The target was U6 snRNA-associated Sm-like protein LSm3.

Target sequence: MAEARDEGNAVSEPLDLVRLLLDEVVCVKLRGDRELKGRLHAYDSHCNLVLGDVEETIYVVDDEDDEDVKTVSKKSEMLFVRGDSVVLISPHAASF

Starting minibinder sequence: SDEEEAERILEALRSGELSPEEIRRELKAFIRRAKRRHPSLRRFLDTAEQLVEMLESGEYSEEEIISRLALLIAALIRKVRSQ

Predicted structure:
């Protein structure tokens, strides 16, 4: 039995990691190259989420002037996230 | 306790004992009581109530409504438990 194929409960193992992120600020990567930052309030076995204090940062780059990278923030107090849109959930502080 | 009350509502949803509309009513009442008992959670609870109301007006299948209500109740349970 290869370790990569020992996933009789693969859904429960990834969800065990998500459980540790409850009430923490997370980064959620969505399909279509969208990313959200927010506090994880709840999740289910299908990775449907409730996020709080959500911020989506949209980068707008001038085609000839990379020095002037603009950002646009979309904010929501609380948001339902469909699990079928979730690609990755990670701790906000995971960069270190 | 608030946690036990919210858990009872969730069980009623999952068992089919109450319809999604009945659950929405019970949940709004629970949220309003919780705002009085937990002033520090007011902002969270106000937004939770708004999400319940959005489910009433949206173009959601019954399956989606049930899923989102269960998720919201789970979030409420966790929040009141941490008090």
């Amino acid at each position: 039995m290869a370790e990569a194929r020992d996933e009789g409960n693969a859904v429960s193992e990834p969800l065990d990691l998500v459980r540790l992120l409850l009430d923490e600020v997370v980064c959620v990567k969505l399909r279509g190259d969208r990313e959200l930052k927010g506090r994880l309030h709840a999740y289910d076995s299908h990775c449907n989420l409730v996020l709080g204090d959500v911020e989506e940062t949209i980068y707008v780059v001038d085609d000839e002037d990379d020095e002037d990278v603009k950002t646009v923030s979309k904010k929501s107090e609380m948001l339902f996230v469909r699990g079928d849109s979730v690609v990755l959930i990670s701790p906000h502080a995971a960069s270190f | 306790s608030d946690e036990e009350e919210a858990e009872r509502i969730l069980e009623a949803l999952r068992s089919g004992e109450l319809s999604p509309e009945e659950i929405r009513r019970e949940l709004k009442a629970f949220i309003r009581r919780a705002k009085r008992r937990h002033p520090s959670l007011r902002r969270f609870l106000d937004t939770a109530e708004q999400l319940v109301e959005m489910l009433e007006s949206g173009e959601y299948s019954e399956e989606e409504i049930i899923s989102r209500l269960a998720l919201l109740i789970a979030a409420l349970i966790r929040k009141v438990r941490s008090q």

All structures here were predicted, and the binding outcomes were computed from their interfaces rather than measured.

## Variant 1

The starting design, the first baseline, received two swaps: glutamine 50 to arginine and arginine 68 to methionine. Gln50, on helix 3, had no consistent target contact, while Arg68, on helix 4, lay against target Phe80 and near the like charge of target Arg82. Predicted binding was much weaker. No reliable bound arrangement emerged, and this variant alone could not separate the two swaps.

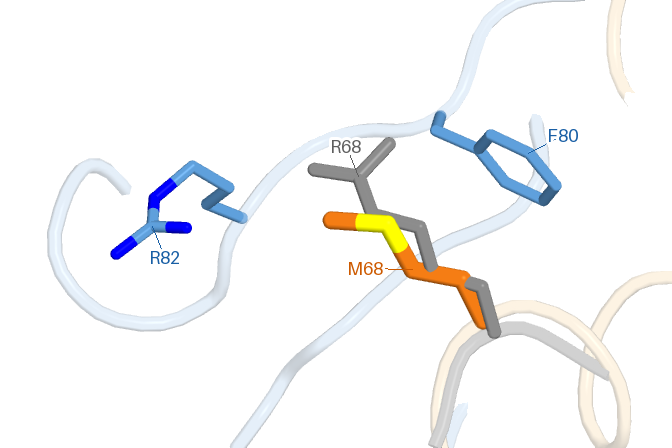
Arginine 68 to methionine, with the old side chain in gray, the new one in orange, and target Phe80 and Arg82 in blue. Dashes in these pictures mark polar contacts in a single prediction; the text goes by what most predictions agree on, which may be fewer bonds.

## Variant 2

Arginine 68 to methionine was next made alone, removing the positive charge beside target Phe80 and Arg82. This variant was predicted to bind much worse. It could not be placed confidently on the target, suggesting that arginine contributed more than any charge repulsion cost.

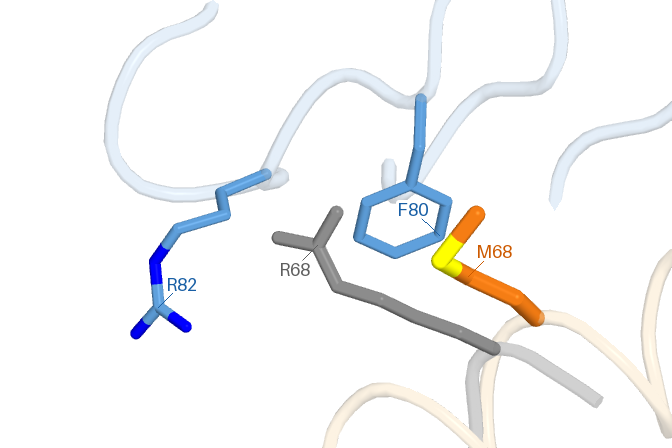
Arginine 68 to methionine, beside target Phe80 and Arg82.

## Variant 3

Glutamate 64 to lysine reversed the charge of a helix 4 residue that formed a salt bridge with target Arg82. The swap was predicted to destabilize the complex severely. The binder had no dependable placement, probably because attraction to the arginine had become repulsion.

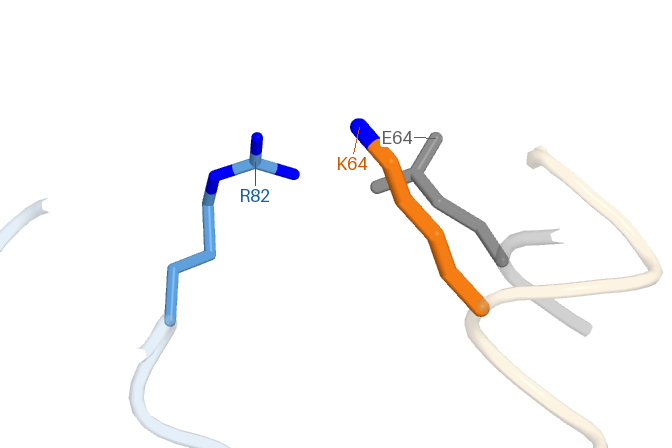
Glutamate 64 to lysine near target Arg82, with the variant superimposed on the baseline pose.

## Variant 4

Helix 3 took two swaps, leucine 51 to phenylalanine and methionine 54 to glutamine. Leu51 had touched target Met78 and Phe80, whereas Met54 had no regular partner. Predicted binding was weaker. Phe51 kept both contacts, but binder Thr47 lost target Glu77, and binder Leu71 exchanged target Asp44 for Phe80. The bulkier ring may have disturbed nearby packing, although neither swap was isolated here.

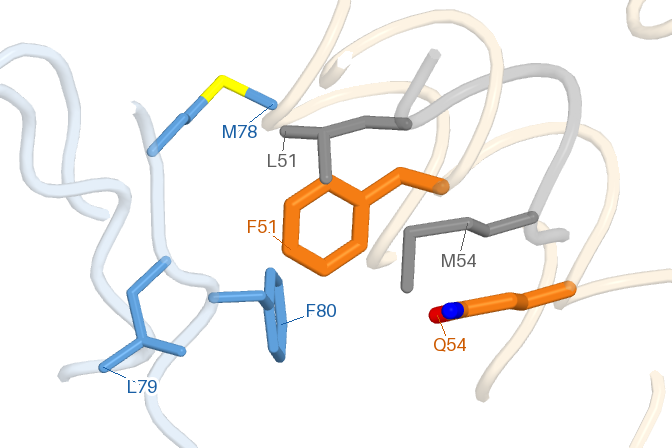
Leucine 51 to phenylalanine and methionine 54 to glutamine, with target Met78, Leu79 and Phe80.

## Variant 5

Glutamate 64 to glutamine replaced the acidic partner of target Arg82 with a neutral amide of similar size. The change was expected to hurt greatly. No convincing complex formed in the prediction, which implied that shape and hydrogen bonding could not substitute for the negative charge.

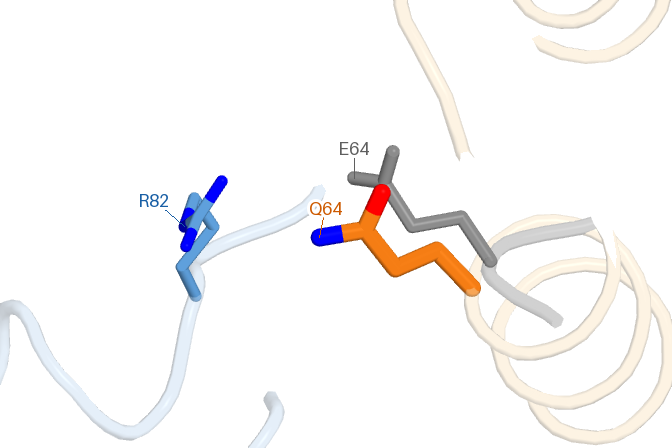
Glutamate 64 to glutamine, next to target Arg82.

## Variant 6

Leucine 71 to threonine altered a helix 4 residue nestled among the target's strand residues Ala42, Tyr43, Asp44, Asn48, Leu49 and Val50. The variant was predicted to bind far worse. Its position on the target was uncertain, and the small, polar threonine probably covered this patch poorly.

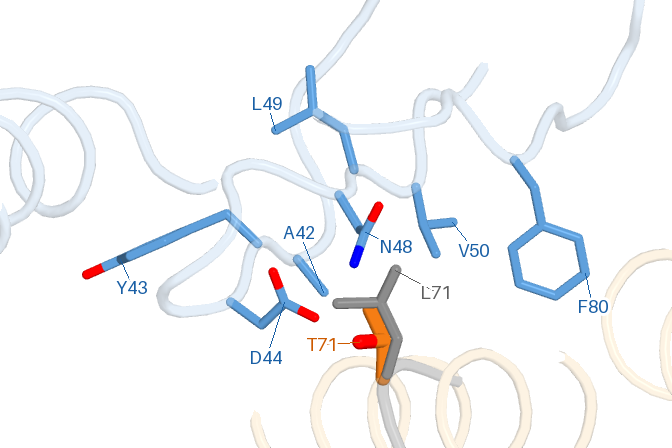
Leucine 71 to threonine, overlaid on the baseline pose, with target residues including Ala42, Tyr43 and Val50.

## Variant 7

Leucine 71 to isoleucine preserved size and hydrophobicity against the same target strands, but moved the side chain's branch nearer the backbone. This was predicted to be harmful. Ile71 retained target Asp44, Asn48, Leu49 and Val50 and gained Phe80, but lost Ala42 and Tyr43. The site apparently distinguished shape as well as hydrophobicity.

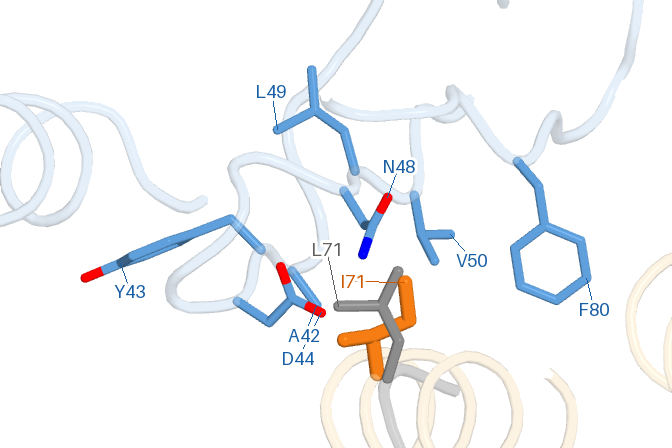
Leucine 71 to isoleucine, among target Ala42, Tyr43, Asp44, Asn48, Leu49, Val50 and Phe80.

## Variant 8

Leucine 71 to valine offered that strand patch a shorter hydrophobic side chain. Predicted binding was far weaker, and the complex was no longer well defined. Like threonine, valine branches at its beta carbon and presumably lacked leucine's reach.

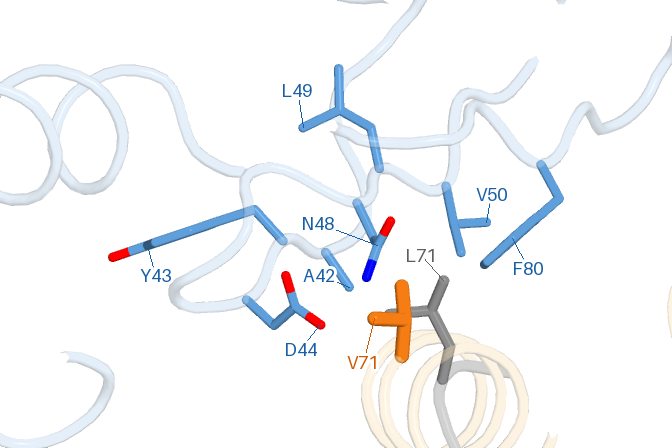
Leucine 71 to valine, with target residues including Ala42, Tyr43, Leu49 and Val50.

## Variant 9

Glutamate 64 to aspartate shortened the side chain paired with target Arg82 by one methylene group. The variant was predicted to bind much better and became the baseline. Asp64 kept the salt bridge, consistent with a need for negative charge. The shorter acid may have positioned it more favorably, but the contacts alone did not explain the gain.

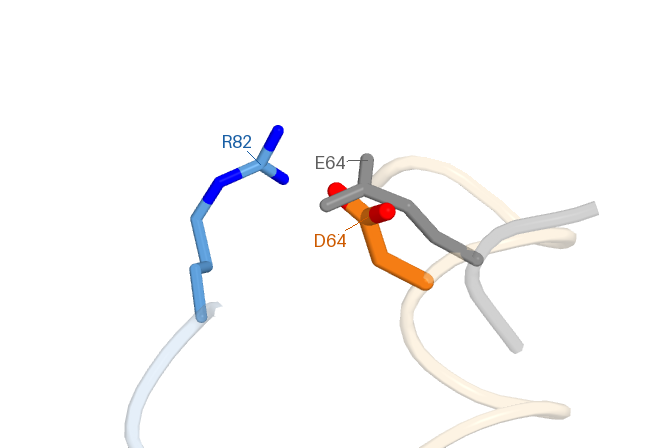
Glutamate 64 to aspartate, beside target Arg82.

## Variant 10

Leucine 51 to phenylalanine was made alone in the Asp64 baseline, where Leu51 touched only Phe80 of the target. The swap was predicted to destabilize the complex. Phe51 reached both target Met78 and Phe80, while binder Leu71 gained contact with that phenylalanine and binder Leu72 lost it. The extra bulk seemed to rearrange the packing without improving the fit.

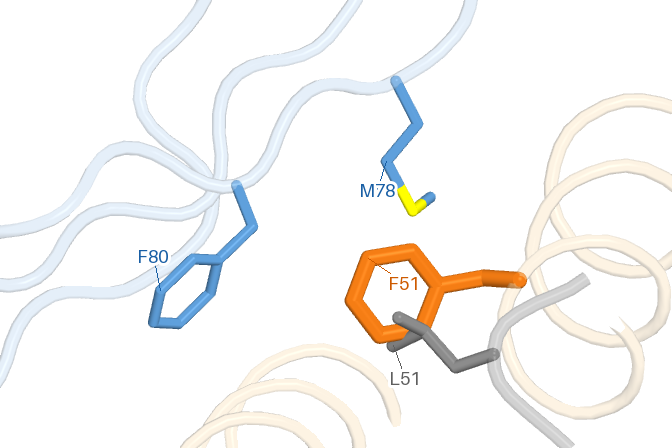
Leucine 51 to phenylalanine near target Met78 and Phe80, with the old binder superimposed on the new pose.

## Variant 11

Arginine 68 to methionine was repeated in the Asp64 baseline, where Arg68 rested on target Phe80 but was no longer close to target Arg82. Predicted binding was much weaker. Met68 still touched the ring, so the contacts left the loss unexplained. Arginine's flat, charged end may have supplied an interaction that methionine could not.

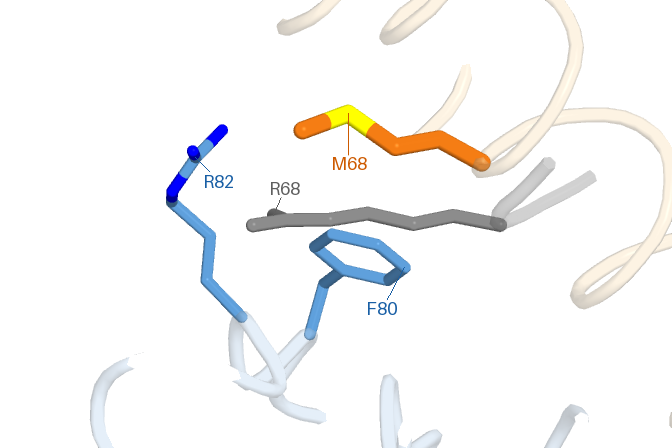
Arginine 68 to methionine near target Phe80 and Arg82, with the old binder overlaid on the new pose.

## Variant 12

Arginine 43 to leucine, on helix 3, was combined with aspartate 64 to glutamate. In the baseline, Arg43 formed a salt bridge with target Asp53, and Asp64 formed one with target Arg82. Together the swaps were predicted to stabilize the complex, and both entered the baseline.

Leu43 lay against target Glu77 and Met78, Glu64 maintained the bridge, and binder Leu72 gained contact with target Met78. With Glu64 restored, only Leu43 distinguished this variant from the starting design, so its advantage over the start belonged to that swap. Nonpolar packing near the target's methionine probably served better than an exposed salt bridge.

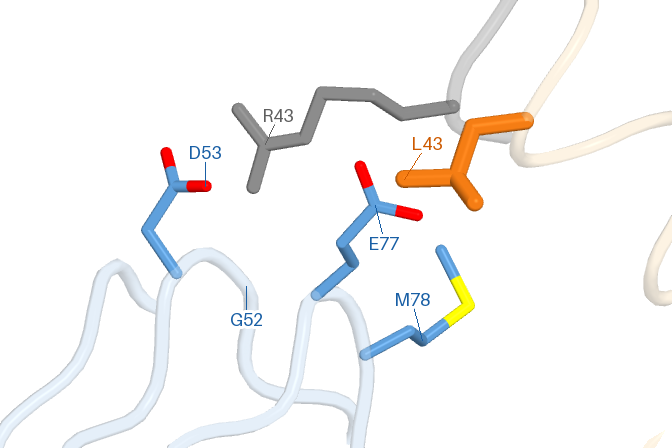
Arginine 43 to leucine, with target Gly52, Asp53, Glu77 and Met78.

## Variant 13

In the Leu43 baseline, arginine 68 to methionine again replaced a side chain resting on target Phe80. The swap was predicted to be very harmful. No trustworthy placement remained, suggesting that the new packing on helix 3 could not compensate for losing Arg68.

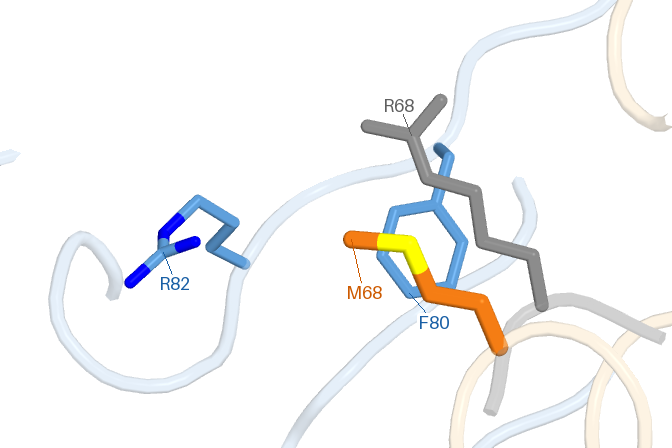
Arginine 68 to methionine, shown with target Phe80 and Arg82.

## Variant 14

Leucine 43 to arginine was paired with leucine 51 to phenylalanine. Leu43 had contacted target Glu77 and Met78, while Leu51 only grazed target Phe80. The variant was predicted to bind far worse.

The binder shifted, with Arg43 touching target Glu77 and Phe51 meeting target Phe80. Binder Ser67 gained a hydrogen bond to target Asp44, and binder Leu71 traded that aspartate for target Leu49. However, binder Thr47 lost target Phe80, binder Lys79 lost its salt bridge to target Asp23, and binder Arg68 approached the like charge of target Arg82. These costs apparently outweighed the new contacts.

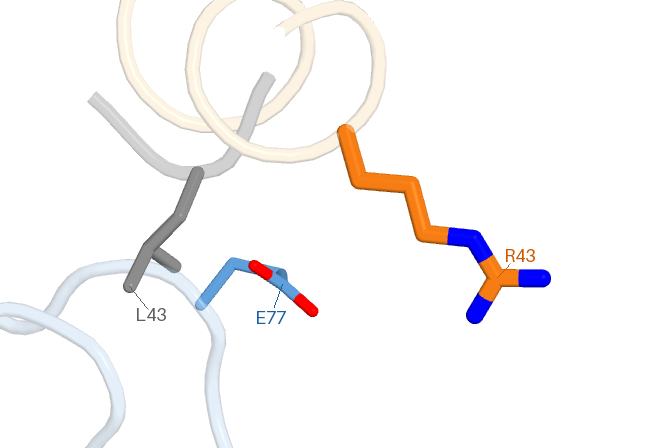
Leucine 43 to arginine near target Glu77, with the old binder aligned to the new pose.

## Variant 15

Leucine 51 to phenylalanine and arginine 68 to methionine changed two neighbors of target Phe80, which Leu51 brushed and Arg68 pressed against. The pair was expected to hurt severely. The binder found no reliable position, suggesting that an added ring could not replace arginine's contribution.

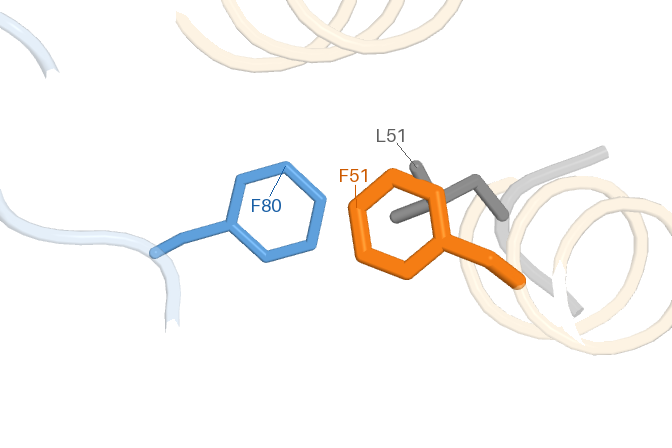
Leucine 51 to phenylalanine beside target Phe80, with the variant superimposed on the baseline pose.

## Variant 16

Threonine 47 to alanine trimmed a helix 3 residue that touched target Met78 and Phe80. The swap was predicted to be harmless but offered no clear gain, so the baseline kept Thr47. Ala47 only skimmed target Met78, implying that threonine's contacts added little, or that alanine's preference for helices offset their loss.

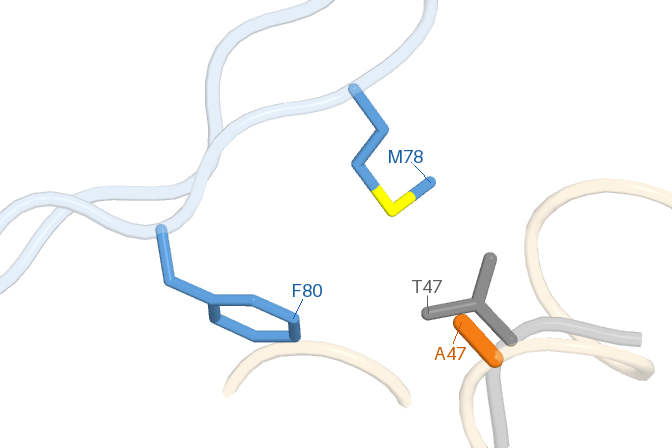
Threonine 47 to alanine, with target Met78 and Phe80.

## Variant 17

Leucine 51 to phenylalanine was now made alone in the Leu43 baseline, enlarging a residue in faint contact with target Phe80. Predicted binding was much weaker, and no confident complex emerged. The rigid ring was probably hard to accommodate, even where leucine seemed to leave room.

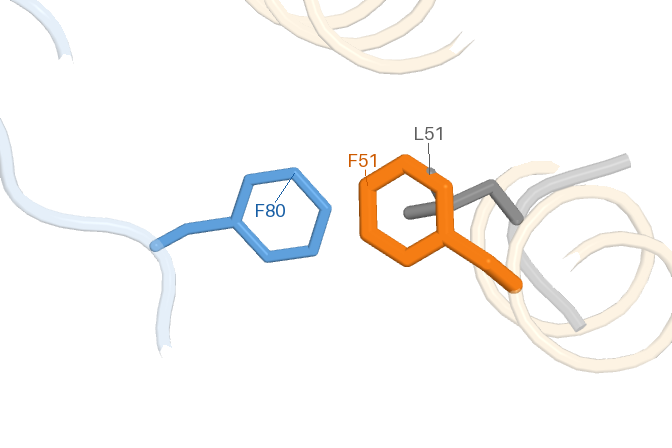
Leucine 51 to phenylalanine, overlaid on the baseline pose next to target Phe80.

## Variant 18

Glutamate 26 to alanine removed a charge from helix 2, at a position with no persistent target contact. Predicted binding was essentially unchanged, and the swap was not kept. Ala26 also lacked a partner, as seemed reasonable for a site outside the interface.

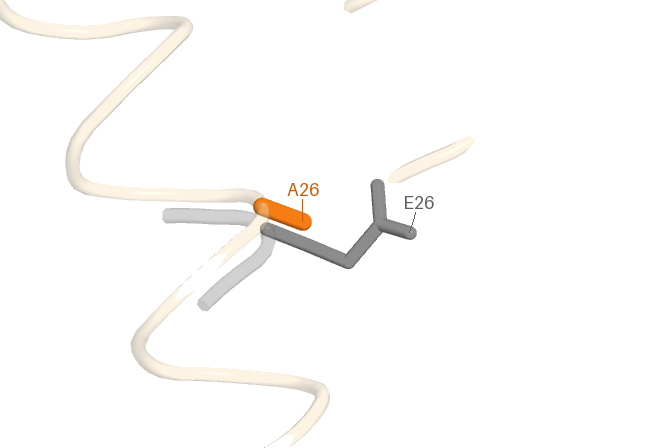
Glutamate 26 to alanine, with no target residue near enough to show.

## Variant 19

Threonine 47 to alanine was combined with arginine 68 to methionine. Both original residues touched target Phe80, and Thr47 also met target Met78. The combination was predicted to destabilize the complex greatly. Both new residues contacted target Phe80, but binder Leu72 lost target Met78, and binder Lys79 lost its hydrogen bond to target His41. The single swaps in variants 13 and 16 pointed to Met68 as the likely cause.

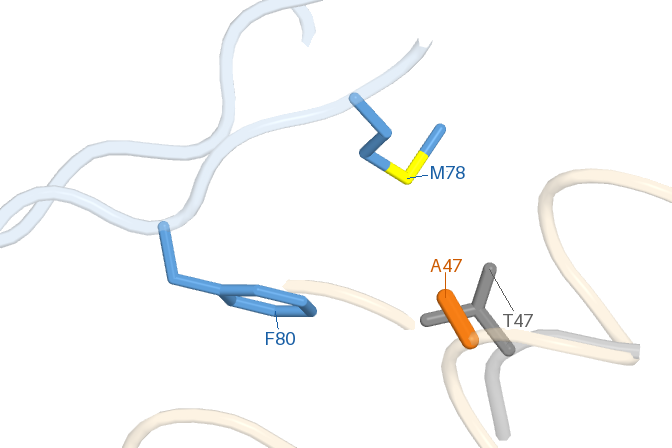
Threonine 47 to alanine, beside target Met78 and Phe80.

## What the predictions favored

The best design was variant 12. It differed from the start only by arginine 43 to leucine and was predicted to bind far better.

Final sequence: SDEEEAERILEALRSGELSPEEIRRELKAFIRRAKRRHPSLRLFLDTAEQLVEMLESGEYSEEEIISRLALLIAALIRKVRSQ

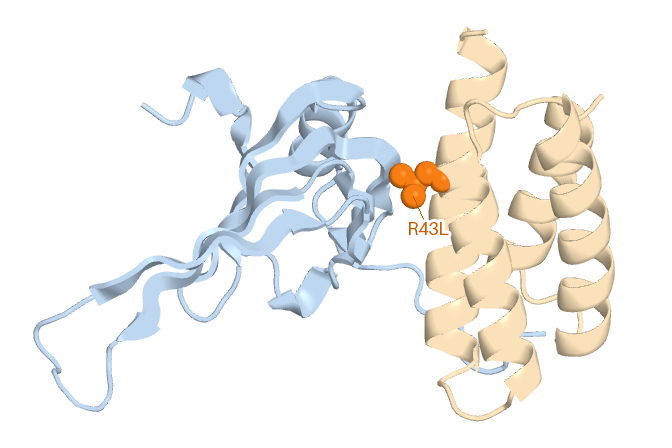
The final complex, with the target in pale blue, the binder in pale orange, and the side chain changed by arginine 43 to leucine as orange spheres.

The predictions favored a binder that set helices 3 and 4 against the target's strands. Binder position 71 was best served by leucine, which reached target Ala42, Tyr43, Asp44, Asn48 and Val50. Position 64 called for an acid opposite target Arg82; aspartate outperformed glutamate alongside binder Arg43 but was never tried with Leu43. Position 68 favored arginine against target Phe80, and position 43 favored leucine against target Glu77 and Met78.

Other binder residues supported the confidently modelled interface but were never varied. Phe44 touched target His41 and Met78, Leu72 touched target Met78 and Phe80, and Ala75 sat against target His41. Binder Arg78 and Lys79 formed salt bridges with target Asp23 and hydrogen bonds with target His41.

Alanine was tolerated at binder positions 26 and 47. The predictions argued against a neutral or positive residue at 64, methionine at 68, beta-branched side chains at 71, and phenylalanine in place of leucine at 51.